Designing a minibinder against a plant RNA polymerase subunit

A phenylalanine near the beginning of the target chain lies on a strand, where side chains from two binder helices gather around it. The target is a DNA-directed RNA polymerase subunit from flowering plants (Mesangiospermae), or possibly one domain of it, and the binder has 69 residues.

Target sequence: MFFHIVLERNMQLHPRHFGPHLRDKLVSKLIKDVEGTCSGRHGFVVAITGVEEIGKGLIREGTGYVTFPVKYQCVVFRPFKGEILEAVVTMVNKMGFFAEAGPVQIFVSNHVKIQKESEVRLKVIGTRVDATEIFCIGTIKDDFLGVISDPGAAV

Starting binder: MTDAELRRRTRELLRAVTREEDIGELKRLMRELIFVIPKLDITPEEHQAVSRVYQRARRRVKLAEAAAQ

Structure prediction before any mutation:
């Protein structure tokens, strides 16, 4: 599920980038460093939608780099219990299968044959979001759930 | 802008993201689609549609960039 939240990050910038375009350079660096990463329990940062505040820069002794505290708005993605996800099977073992839905890793306990690269519709029954990873337990045990398409199954 | 206009634009964006073959333009459209989320009080069904289209597009970009190596 997508969420719109405010996060904070300390951004370092070399004084060579100072000038009338400082804000633009700082924002570009923020986007480059943050978009496409996990942000602790907040989830996967999909896009920065704005900058709320750029704080006073503090000079680091010895290096000359300046640290700016930046508050920014972003859209994050994290799964929630009961969410329906469409995912691609990445690995199959005798206990079930692993699948991916964008940045989310999903395990489904399953004894029915599932083919690697198949697309499946699943329900999230448990979630874990940590500093570097978004992991779920899912199920396909419902009438609307299961294989949507198989690789090479052209009709 | 009204909720009806936002919903219409969202449906148009979902269609455009689904059909777009140029990876550069696809990335632009995906970003535009995500910027709708803060503006719209969307239903769970609408969330599922946006998520499905976005994640499929994200996978297409990932595969295209991997193939370019």
């Amino acid at each position: 599920m997508f969420f719109h939240i405010v996060l904070e990050r300390n951004m370092q910038l070399h004084p060579r980038h100072f000038g009338p375009h400082l804000r633009d350079k700082l924002v570009s660096k923020l986007i480059k460093d943050v978009e496409g990463t996990c942000s602790g329990r907040h989830g996967f940062v999909v896009a920065i939608t704005g900058v709320e505040e750029i704080g006073k820069g503090l000079i680091r002794e010895g290096t000359g780099y300046v640290t700016f505290p930046v508050k920014y708005q972003c859209v994050v993605f994290r799964p929630f219990k009961g969410e329906i996800l469409e995912a691609v099977v990445t690995m199959v073992n005798k206990m079930g299968f692993f699948a991916e839905a964008g940045p989310v890793q999903i395990f489904v306990s399953n004894h029915v044959k599932i083919q690697k690269e198949s697309e499946v519709r699943l329900k999230v029954i448990g979630t874990r979001v940590d500093a570097t990873e978004i992991f779920c337990i899912g199920t396909i045990k419902d009438d609307f759930l299961g294989v949507i398409s198989d690789p090479g199954a052209a009709v | 802008m009204t909720d009806a206009e936002l919903r219409r634009r969202t449906r148009e964006l979902l269609r455009a993201v689904t059909r777009e073959e140029d990876i550069g333009e696809l990335k632009r459209l995906m970003r535009e689609l995500i910027f709708v989320i803060p503006k719209l009080d969307i239903t769970p069904e609408e969330h599922q549609a946006v998520s499905r289209v976005y994640q499929r597009a994200r996978r297409r970009v990932k595969l295209a960039e991997a193939a370019a190596q």

That phenylalanine is F2, and the site also includes the target's nonpolar V46 and V75 and acidic E35, E86, E117 and E119. All structures and outcomes here come from computation, not from binding measurements. Each candidate carries binder mutations and is compared with its parent, the best design so far.

1. Problem: What does H47N, in helix 3, do to the starting binder? Solution: Predicted affinity increases greatly, and this candidate becomes the parent. Like histidine, asparagine rests against target M1 and F2 and hydrogen-bonds to the F2 backbone. Nearby, binder P44 gains contact with target M1, and binder Q48 with target M1 and F80, although binder R59 loses its salt bridge to target E117. The smaller amide may let this end of the helix settle closer while keeping the hydrogen bond.

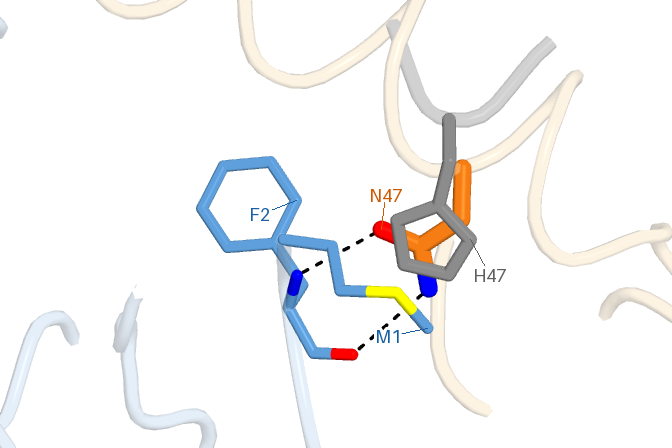
H47N beside target M1 and F2, with the old side chain in gray, the new one in orange and target residues in blue. Throughout, dashed lines are the polar contacts of just the one model drawn; the description keeps to bonds found in a majority of the models.

2. Problem: How does N47V fare at the same position? Solution: It is a far poorer predicted binder, so N47 stays. Valine only grazes target F2, losing both the backbone hydrogen bond and the contact with M1. Binder Q48 also leaves target M1, F80 and E83. A nonpolar side chain cannot satisfy a polar backbone group, which probably contributes to the loss.

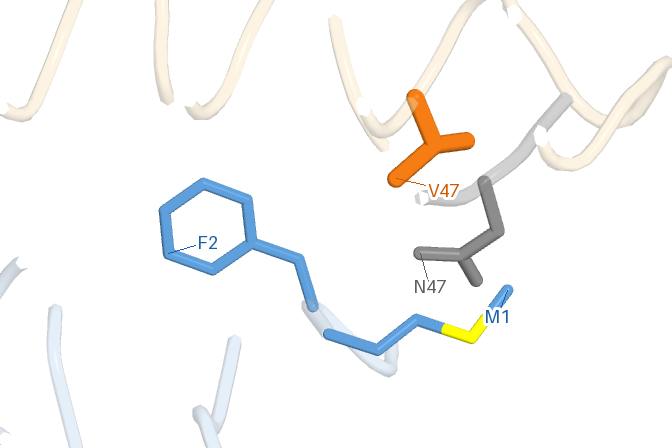
N47V beside target M1 and F2.

3. Problem: What follows when I34V shortens a side chain in helix 2? Solution: The mutation is predicted to be tolerated, with no real gain, and the parent stands. Valine keeps isoleucine's contacts with target V46 and V75 but no longer reaches F2. Other binder residues may cover that ring well enough.

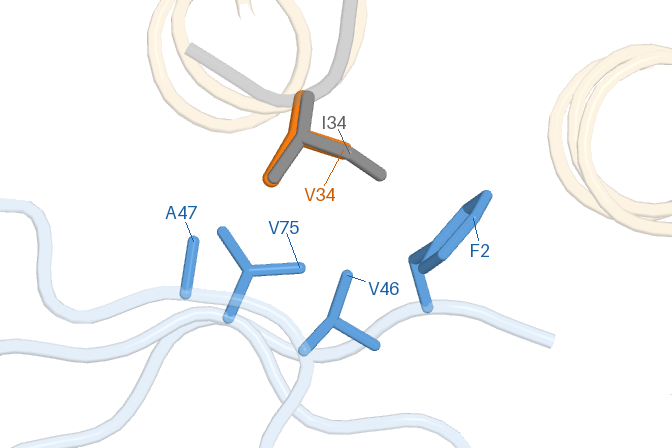
I34V among target F2, V46, A47 and V75.

4. Problem: What is the effect of R31V, also in helix 2? Solution: It is predicted to be severely damaging and is dropped. Arginine forms a salt bridge with target E35, whereas valine makes no lasting contact. The lost charge need not be the cause: valine is also short and branched next to the backbone, a shape that may suit this helical position poorly.

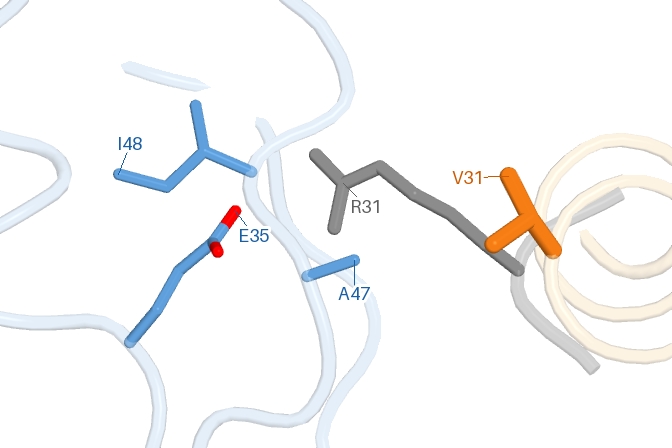
R31V near target E35, A47 and I48.

5. Problem: How does Q55T, in helix 3, compare with the parent? Solution: It is predicted to bind better and is carried forward. Glutamine lies against target F77 and G102, while threonine meets A101 and hydrogen-bonds to the G102 backbone. Binder I37, V50 and Y54 gain contacts as P38 and Q48 lose some. A short polar residue plausibly fastens the helix to this target loop.

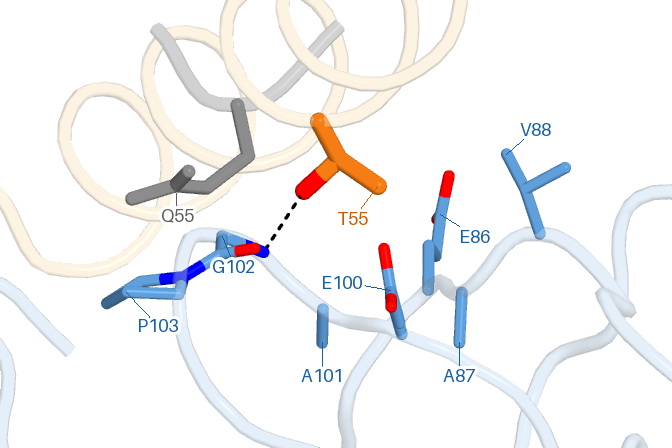
Q55T with target residues including E100, A101, G102 and P103.

6. Problem: What happens when V17I in helix 1 is combined with P38A in helix 2? Solution: The pair is predicted to improve binding, and both mutations enter the parent. Position 17 has no stable target contact before or after. Alanine keeps proline's contacts with target H4 and T49, and its backbone gains a hydrogen bond to H4, while binder I37 and Y54 lose touch with target V75 and V46, respectively. Removing proline may relax the helix, but neither mutation can be credited alone.

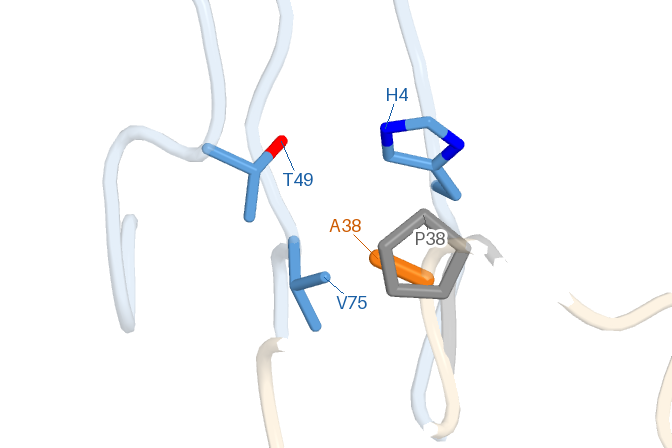
P38A beside target H4, T49 and V75.

7. Problem: Does R59N, which removes a charge from helix 3, change the picture? Solution: Predicted affinity is about the same, and R59 stays. Arginine touches target V88 and T90 and pairs with E117, but sits near the positive K116. Asparagine keeps V88 and hydrogen-bonds to E117, while binder R58 gains a salt bridge to target E100 and binder L63 reaches target E117. Gains and losses may cancel.

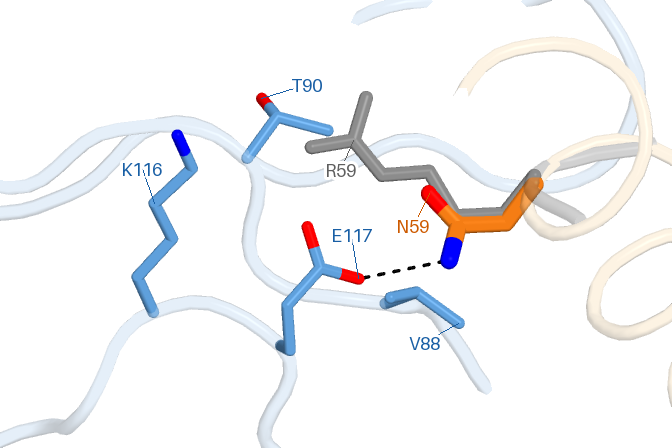
R59N near target V88, T90, K116 and E117.

8. Problem: What does the larger side chain of A38L bring to helix 2? Solution: It is predicted to impair binding, so alanine remains. Leucine still contacts target H4 and T49, but the hydrogen bond from the binder backbone to H4 disappears. Its bulk may hold the helix away from the target strand.

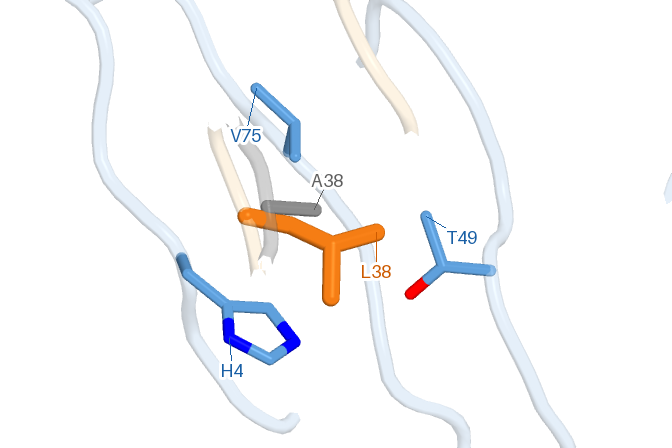
A38L beside target H4, T49 and V75.

9. Problem: How does A38S fare together with R56A in helix 3? Solution: This candidate is a comparable predicted binder and is not adopted. Serine preserves alanine's contacts and the backbone hydrogen bond to target H4, consistent with a preference for small residues. Alanine at 56 gives up the salt bridge to target E119 and merely brushes V88. That bridge seems dispensable, unless the two mutations offset each other.

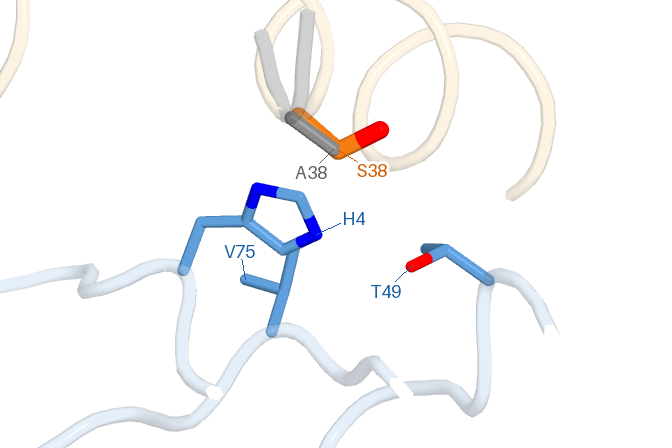
A38S beside target H4, T49 and V75.

10. Problem: What comes of exchanging positive residues in helix 3 with R52K? Solution: Predicted binding holds steady, and the parent keeps arginine. Both residues lie against target E86 and form a salt bridge with it, so either charged group appears to serve.

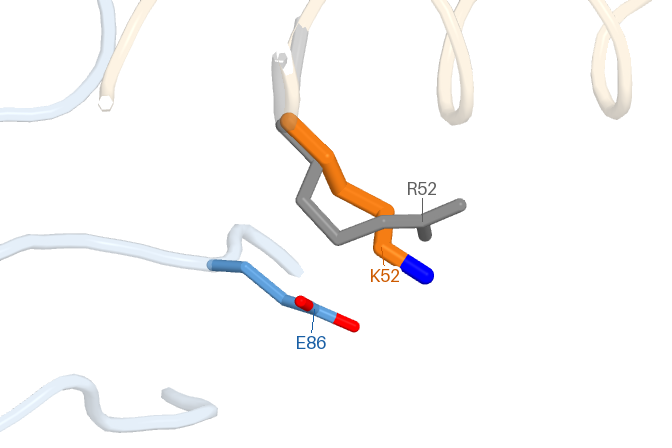
R52K beside target E86.

11. Problem: What if Q48K adds a positive charge early in helix 3? Solution: The change is predicted to be neutral and is left behind. Glutamine only skims target I84 in this parent, and lysine finds no regular partner. There seems to be little interaction to lose.

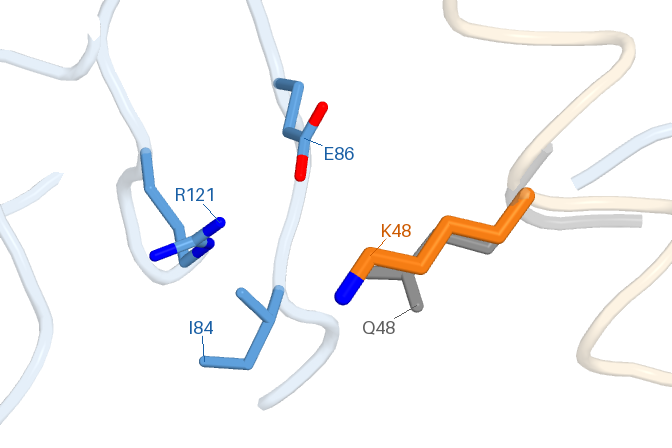
Q48K near target I84, E86 and R121.

12. Problem: How does the nonpolar substitution R58L behave in helix 3? Solution: It is predicted to bind about as well as the parent, which is retained. Arginine contacts target G102 and P103 and hydrogen-bonds to the G102 backbone, while leucine keeps only the packing against G102. The contacts do not explain why these losses cost so little.

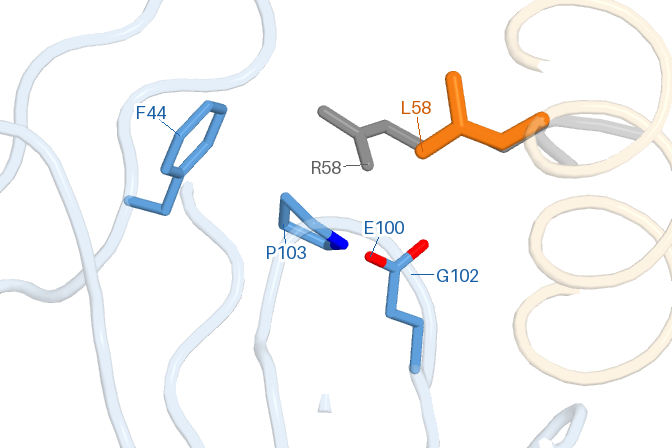
R58L near target F44, E100, G102 and P103.

13. Problem: What results from enlarging a helix 3 residue with S51L? Solution: Predicted affinity hardly moves, and serine stays. Leucine presses against target F2 and F77, which serine scarcely reaches. Binder Y54 regains target V46, while binder R52 loses its packing against target E86. The added nonpolar contact may be balanced by such adjustments.

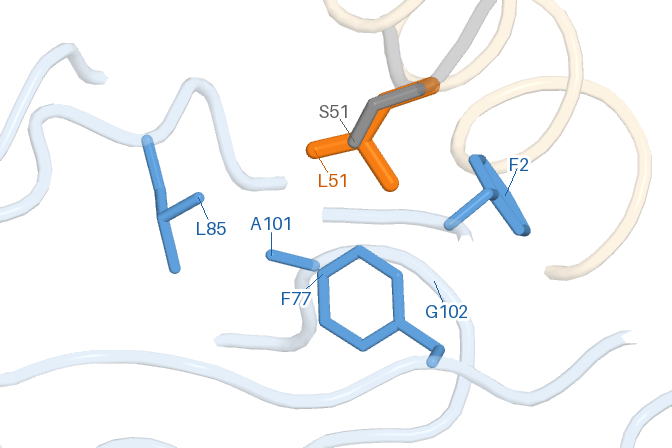
S51L among target F2, F77, L85, A101 and G102.

14. Problem: Where does R56K, in helix 3, leave the design? Solution: It is an equivalent predicted binder, so the parent is unchanged. Lysine reproduces arginine's packing and salt bridge with target E119, as suits another long, positive side chain.

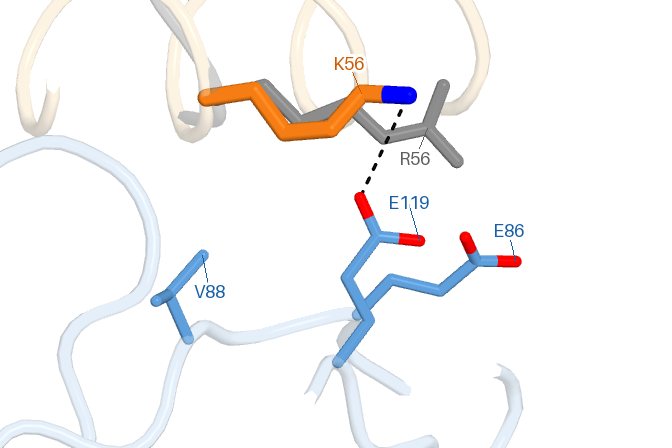
R56K near target E86, V88 and E119.

15. Problem: What do F35T in helix 2 and N47S in helix 3 do together? Solution: Predicted affinity decreases, and neither is kept. Threonine makes only glancing contact with target T49, where phenylalanine sits snugly. Serine retains the hydrogen bond to the target F2 backbone but loses asparagine's packing against M1 and F2. New contacts from binder I34, P44 and Y54 apparently fail to compensate. Either smaller side chain, or both, could be responsible.

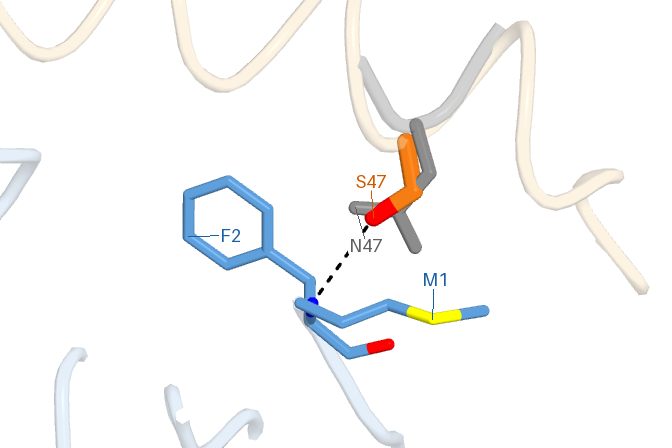
N47S beside target M1 and F2.

16. Problem: Back in helix 2, how does R31K compare? Solution: It is predicted to be tolerated without advantage, and arginine remains. Lysine takes over the salt bridge to target E35, preserving both the charge and much of the reach.

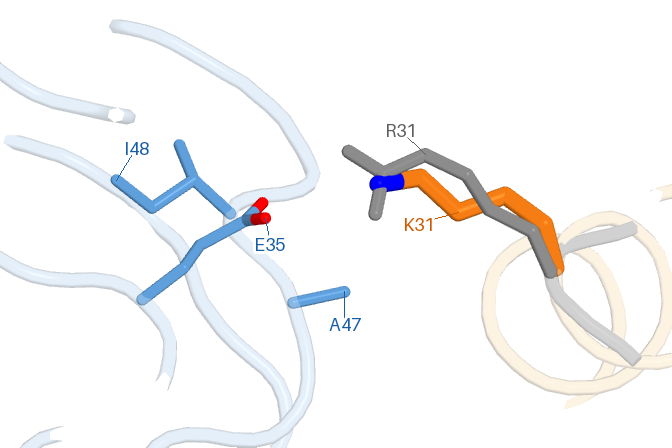
R31K near target E35, A47 and I48.

17. Problem: And what of the uncharged R31L? Solution: Predicted binding is essentially unchanged, and the parent stands. Leucine loses the salt bridge to target E35 and only lightly touches A47. The bridge therefore looks optional, and its loss alone cannot explain R31V. Arginine, lysine and leucine are all longer than valine and favor helices more, which may be what counts.

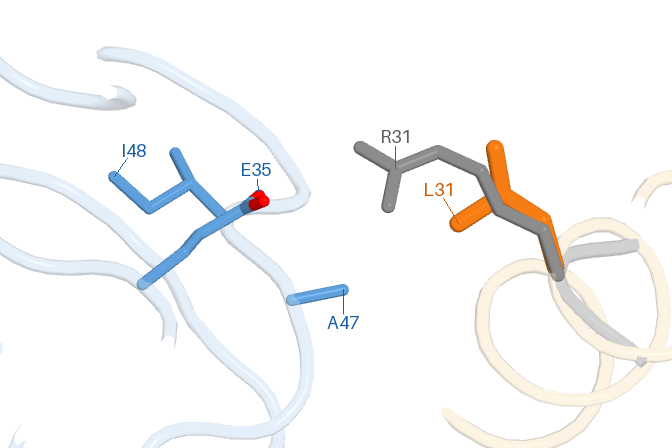
R31L near target E35, A47 and I48.

The best design overall is candidate 6, which carries V17I, P38A, H47N and Q55T and is predicted to bind far better than the start.

Final binder: MTDAELRRRTRELLRAITREEDIGELKRLMRELIFVIAKLDITPEENQAVSRVYTRARRRVKLAEAAAQ

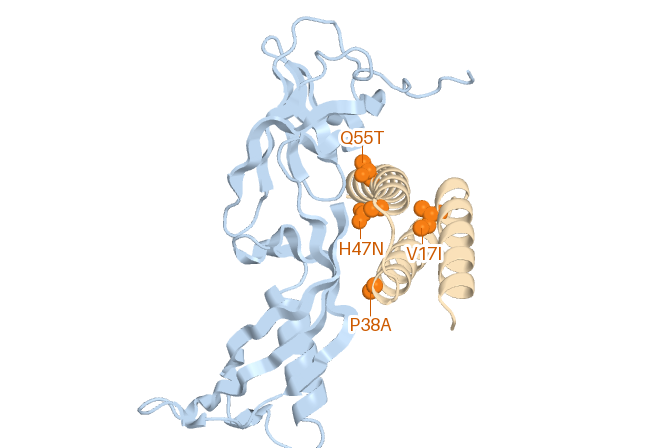
The final complex, with the target in pale blue, the binder in pale orange and side chains that differ from the start as orange spheres.

The predictions favor a binder that combines nonpolar packing with compact hydrogen-bonding residues facing the target backbone. The clearest preferences are asparagine at binder position 47, which both packs and hydrogen-bonds at target F2, and threonine at 55, against target A101 and G102. Position 38 appears to suit a small residue such as alanine or serine, whose backbone can bond to target H4. Binder I34, I37, V50 and Y54 surround target F2, and binder F35 covers target T49.

Positive residues at binder positions 31, 52, 56, 59 and 62 pair with target glutamates, but those tested accept substitutes, and position 31 seems to need a longer, helix-friendly side chain more than a charge. The predictions argue against valine at 31 or 47, bulky leucine at 38, and shrinking F35 and N47 together.